# Fitting an antibody Fv to a bdelloid U-box surface

The binder covers a largely hydrophobic loop, its flanking helices and a neighbouring histidine and valine on the target, a U-box domain-containing protein from Bdelloidea. Every structure and binding verdict here is a prediction from a modelled interface, not a measurement.

Target sequence: MSSVDIQQYLICPLTLQLFNDPVTAEDGHTYERKAITEWITQHDTSPVTKKFLSINRLTPNCAIKDAVETFERQQAQRNIQSDVSIADANANG

Starting Fv: VH: QVQLQQSGPRLVRPSQTLSLTCAISGDSITNFLDLWSWIRQSPSRGLEWLGRTYYLSRWINDYAVSVKSRITVNPDTSRNQFTLQLNSVTPEDTALYYCAREEKVPLSTPSLYFDYWGQGTLVTVSS VL: QSALTQPASVSGSPGQSITISCTGTSSAVGSYNSVNWYQQHPDKAPKVLLYEVSKRPSGVSSRFSGSKSGNTASLTISGLQAEDQADYHCSSVTYYARPVFGGGTKLTVL

Numbering is sequential along each chain. Initially, the heavy-chain loops surround target Ile11, Pro13, Leu16 and Leu18, while light-chain CDR3 meets the helix bearing target Ala35, Glu38 and Trp39. Each candidate is made from the baseline, the best design so far, and compared with it.

## Heavy-chain CDR2 and the light-chain edge

In simulations of the complex, the heavy-chain R58G candidate is predicted to bind more favorably than the starting design. Arg58 lies against target His29 and Val48 and hydrogen-bonds to the histidine, whereas glycine only grazes Val48. The lost contacts do not explain the gain, though arginine may be costly to desolvate here. Gly58 enters the baseline.

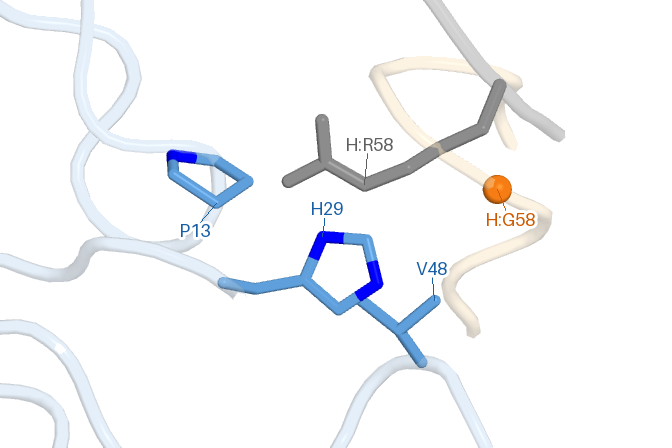
Heavy-chain R58G near target Pro13, His29 and Val48, with the old side chain gray, the new one orange and target residues blue. Here and below, any dashes link polar atoms that lie close in one sampled model; the discussion ignores those that don't recur across predictions.

When heavy-chain G58Y+E103K and light-chain Y95H are introduced, predicted binding improves. Heavy-chain Tyr58 rests against target His29 and Val48, while position 103 makes no steady contact before or after. Light-chain Tyr95 has no steady partner in the baseline, but histidine hydrogen-bonds to target Glu38, a natural acceptor. All three replacements carry forward, with their individual shares unresolved by this comparison.

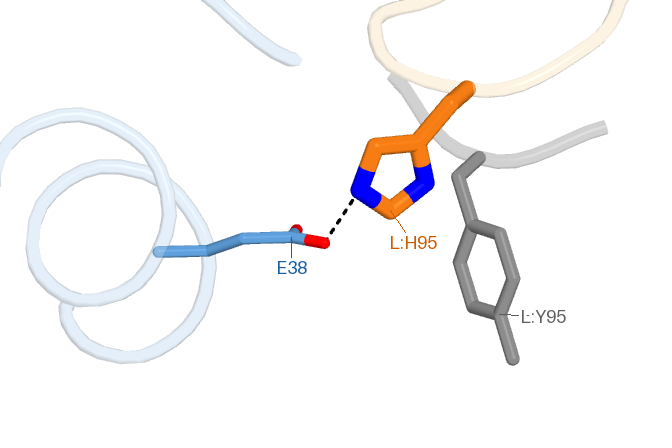
Light-chain Y95H beside target Glu38.

Predicted affinity after heavy-chain Y58G stands about level with that of the baseline. The ring's contacts with target His29 and Val48 largely disappear, so they seem to add little overall, perhaps because heavy-chain Ile60 now reaches Val48. The baseline keeps Tyr58.

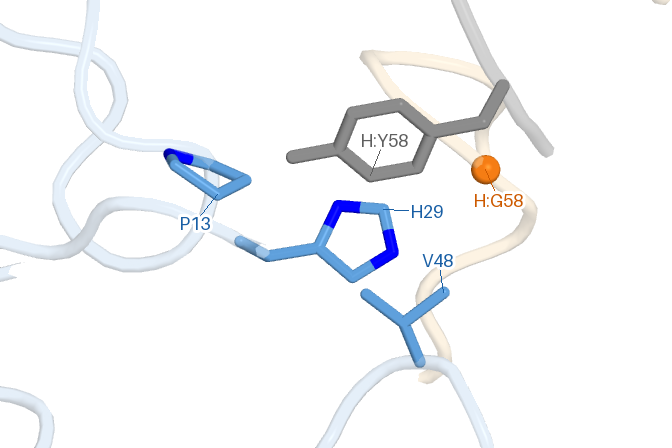
Heavy-chain Y58G near target Pro13, His29 and Val48.

For heavy-chain Y58R+T109S with light-chain H95Y, the computed binding outlook is likely negative. Heavy-chain Arg58 hydrogen-bonds to target His29 but gives up Val48, and position 109 remains peripheral. Light-chain Tyr95 preserves the bond to target Glu38. Arginine is a plausible culprit, given the earlier benefit of removing it, but is not isolated here. None is kept.

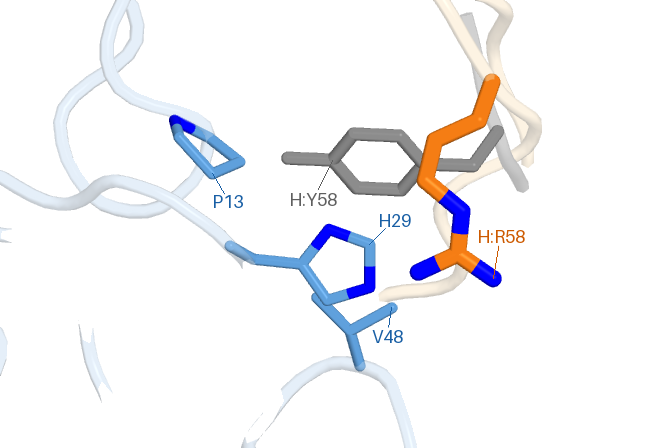
Heavy-chain Y58R near target Pro13, His29 and Val48.

In terms of predicted binding, heavy-chain S57D+T109S is neither a gain nor a loss. Asp57 keeps the backbone hydrogen bond to target Gln8 and trades serine's side-chain bond to Gln8 for one to target Tyr9, possibly an even exchange. Position 109 still only skims target Leu16 and Gln17. The baseline stands.

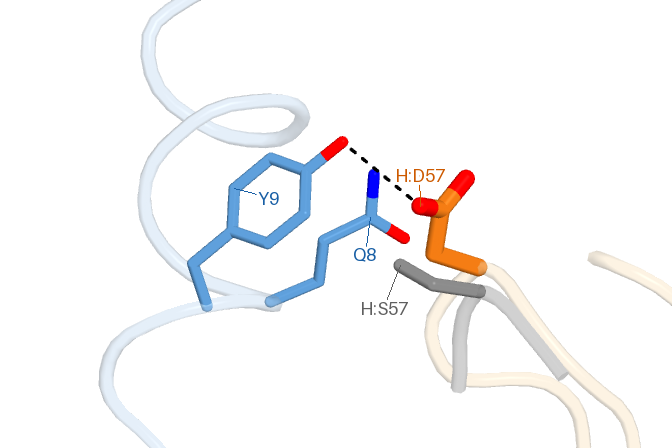
Heavy-chain S57D beside target Gln8 and Tyr9.

## Around target Pro13 and the N-terminal helix

In the modelled complex, the heavy-chain I29L+I60Y candidate is expected to bind more favorably than the baseline. Ile60 meets only target Pro13, while tyrosine extends across target Pro47 and Val48 too. Aromatic rings sit well against proline, and position 29 has no steady target contact either way, so Tyr60 is the likelier contributor, although untested alone. Both are adopted.

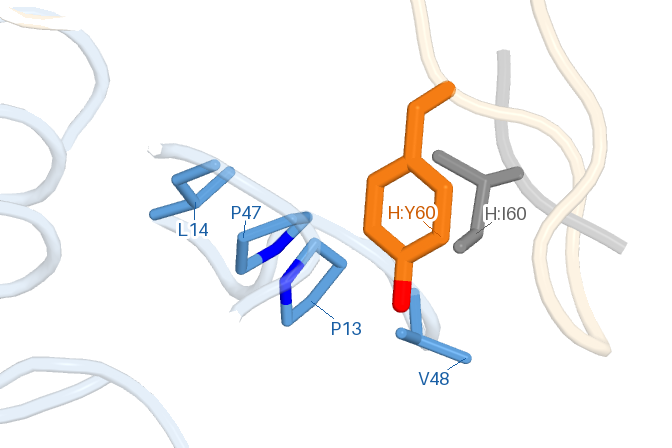
Heavy-chain I60Y among target Pro13, Leu14, Pro47 and Val48.

Introducing heavy-chain F32W+Y60R weakens predicted binding. Trp32 gains a hydrogen bond to the backbone of target Val4 but loses phenylalanine's contact with target Ile11. Arg60 keeps target Pro13 while releasing Pro47 and Val48. Either loss of nonpolar contact could matter, and the pair is dropped.

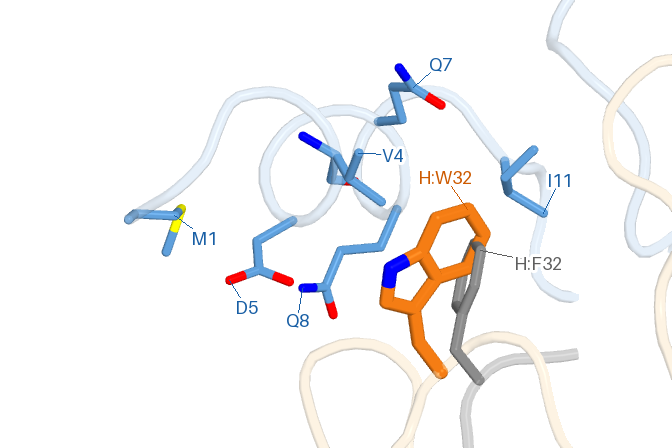
Heavy-chain F32W near target Met1, Val4, Asp5, Gln7, Gln8 and Ile11.

Computed affinity after heavy-chain Y54I+P106S stands above that of the baseline. Tyr54 hydrogen-bonds to the backbone of target Pro13 and leans on target Leu16; isoleucine merely brushes Leu16. Position 106 has no steady contact in either form. The benefit may be indirect, since heavy-chain Tyr60 gains a hydrogen bond to target His29 and heavy-chain Ser57 engages target Gln8 and Tyr9 more fully. Both replacements join the baseline.

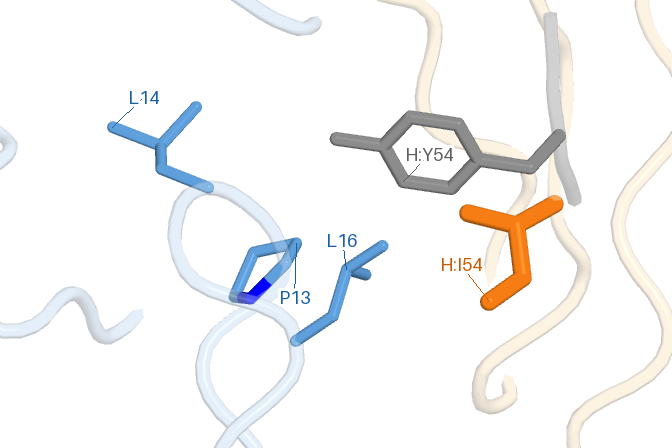
Heavy-chain Y54I near target Pro13, Leu14 and Leu16.

The modelled binding outlook for heavy-chain Y60I+T109S is likely negative. Isoleucine retains target Pro13 but loses Val48 and His29, hydrogen bond included. Position 109 stays at the fringe of target Gln17, which points to the missing tyrosine as the more probable cause. Neither is retained.

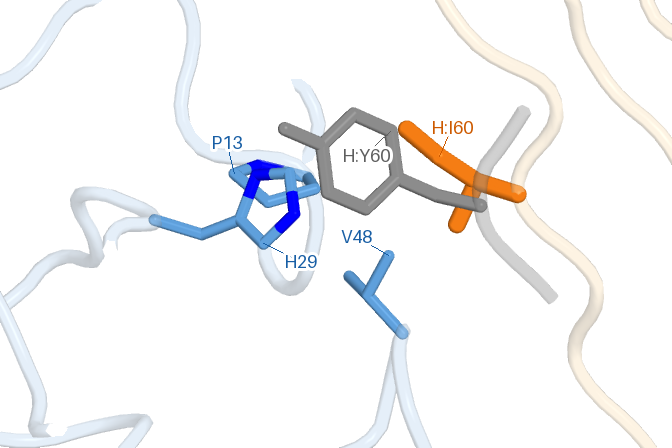
Heavy-chain Y60I near target Pro13, His29 and Val48.

## Along target Leu16, Gln17 and Leu18

For predicted binding, heavy-chain Y60L+L107F is a step backward. Leu60 contacts target Pro13, Pro47 and Val48 but cannot supply tyrosine's bond to His29. Phe107 preserves leucine's contacts with target Ile11 and Leu18 and adds Gln7, while heavy-chain Phe32 and Ser57 lose contacts. The added nonpolar contact apparently fails to cover these losses, and the baseline is unchanged.

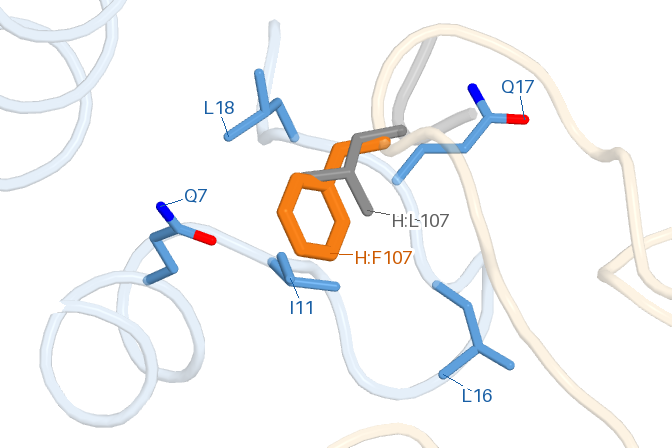
Heavy-chain L107F among target Gln7, Ile11, Leu16, Gln17 and Leu18.

In simulations, the heavy-chain L35D+Y55D+T109V candidate is predicted to bind far less favorably than the baseline. Leu35 sits against target Leu16, which aspartate scarcely reaches, while positions 55 and 109 remain marginal to target Gln8 and Gln17, respectively. The binder shifts, and target Leu16 also loses its backbone bond to heavy-chain Lys104 and its contact with heavy-chain Leu112. New negative charges may disrupt this hydrophobic region or the loops around it. All three are discarded.

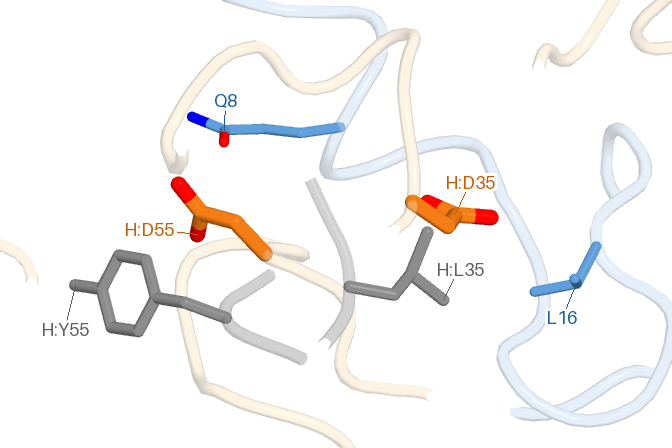
Heavy-chain L35D+Y55D with target Gln8 and Leu16.

When heavy-chain Y60F+L107T is introduced, binding is predicted to weaken. Phe60 holds target Pro13 and Val48 but lacks the hydroxyl and loses His29. The smaller, more polar Thr107 keeps target Ile11 and the backbone-to-backbone bond with Leu18, yet no longer nestles against that leucine. Either replacement could be responsible, and neither carries forward.

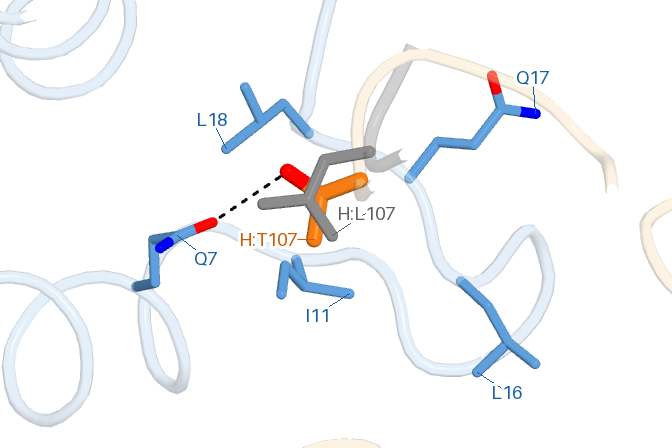
Heavy-chain L107T among target Gln7, Ile11, Leu16, Gln17 and Leu18.

Expected affinity after heavy-chain P110H and light-chain T94G stands above that of the baseline. Heavy-chain His110 settles against target Gln17, a polar neighbour that proline hardly reaches. Light-chain position 94 makes no steady contact before or after. Heavy-chain Leu107 gains target Gln7 and Phe71 while losing its backbone bond with Leu18. Removing proline and adding glycine both free the backbone, so either may help the loops resettle. Both are kept.

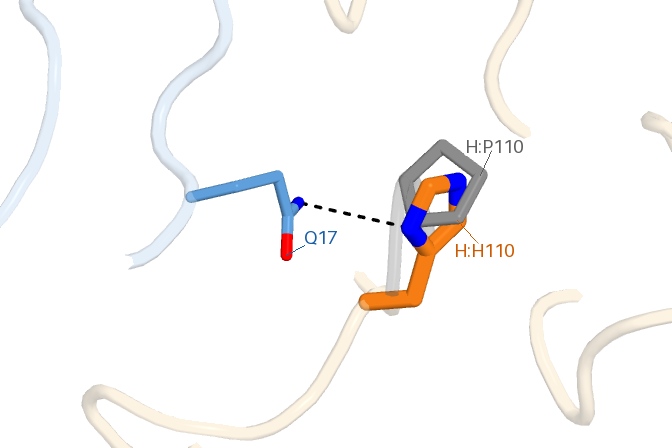
Heavy-chain P110H beside target Gln17.

## Target His29 and the Ala35 to Trp39 helix

For heavy-chain Y60F with light-chain Y96D, the predicted binding outlook is likely negative. Heavy-chain Phe60 keeps the ring contacts but loses the hydrogen bond to target His29. Light-chain Tyr96 lies against target Leu14, Ala35 and Trp39 and bonds to the backbones of the latter two; the short, charged aspartate only grazes Leu14. That looks like the larger loss, though the effects are not separated. Both tyrosines stay.

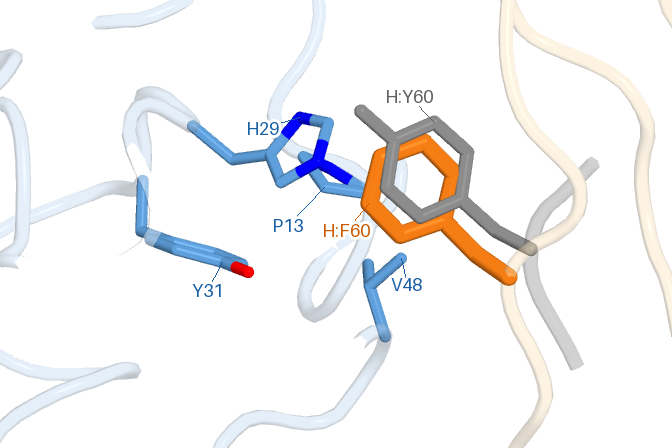
Heavy-chain Y60F near target Pro13, His29, Tyr31 and Val48.

In terms of modelled binding, heavy-chain L35P+Y58E is a step back from the baseline. Position 35 only skims target Leu16 in both models, and Glu58 keeps target His29 but loses Val48. Since glycine is tolerated at 58 in an earlier candidate, added charge there or proline strain at 35 seems a better explanation than the missing ring. Neither is adopted.

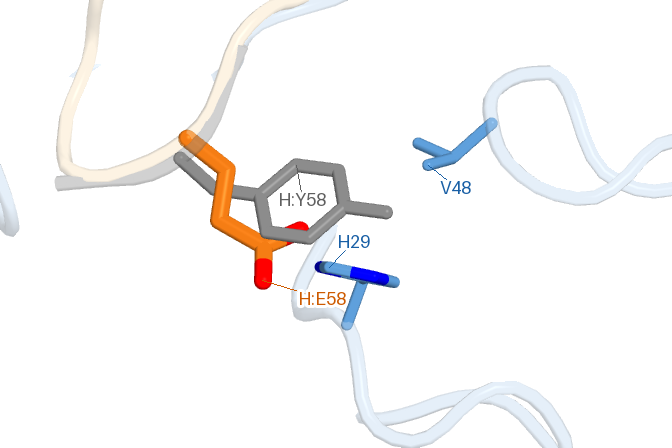
Heavy-chain Y58E beside target His29 and Val48.

## The whole interface

The best design carries heavy-chain I29L+Y54I+R58Y+I60Y+E103K+P106S+P110H and light-chain T94G+Y95H. It is predicted to bind far better than the start, with a confidently modelled interface.

Final Fv: VH: QVQLQQSGPRLVRPSQTLSLTCAISGDSLTNFLDLWSWIRQSPSRGLEWLGRTIYLSYWYNDYAVSVKSRITVNPDTSRNQFTLQLNSVTPEDTALYYCAREKKVSLSTHSLYFDYWGQGTLVTVSS VL: QSALTQPASVSGSPGQSITISCTGTSSAVGSYNSVNWYQQHPDKAPKVLLYEVSKRPSGVSSRFSGSKSGNTASLTISGLQAEDQADYHCSSVGHYARPVFGGGTKLTVL

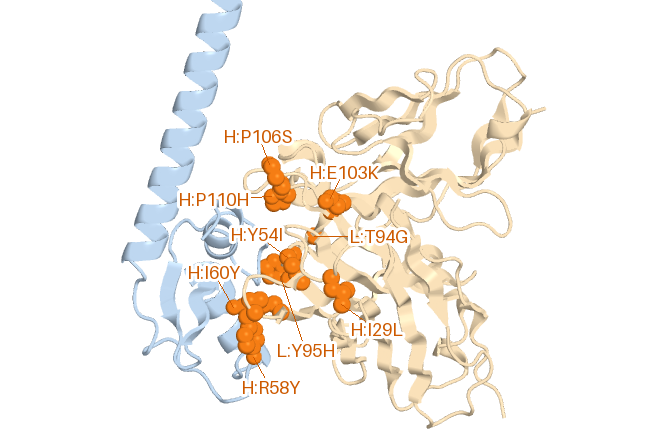
The final complex, with the target pale blue, the binder pale orange and side chains that differ from the start as orange spheres.

The predictions favor tyrosine at heavy-chain 60, with its ring over target Pro13 and Val48 and its hydroxyl available to His29. Every candidate replacing it fares worse, although each also carries another replacement. Light-chain Tyr96 similarly combines aromatic contact with hydrogen bonding at target Ala35 and Trp39, while light-chain His95 offers a donor to target Glu38.

Elsewhere, the favored design has hydrophobic heavy-chain Phe32 and Leu107 against the target's N-terminal helix and Leu18. Polar heavy-chain Ser57, Lys104 and His110 meet target Gln8, the Leu16 backbone and Gln17, respectively. Heavy-chain 58 accepts tyrosine or glycine, but the predictions disfavor arginine. On evidence from combined replacements only, they also discourage acidic residues at heavy-chain 35, 55 and 58 or light-chain 96, and proline at heavy-chain 35.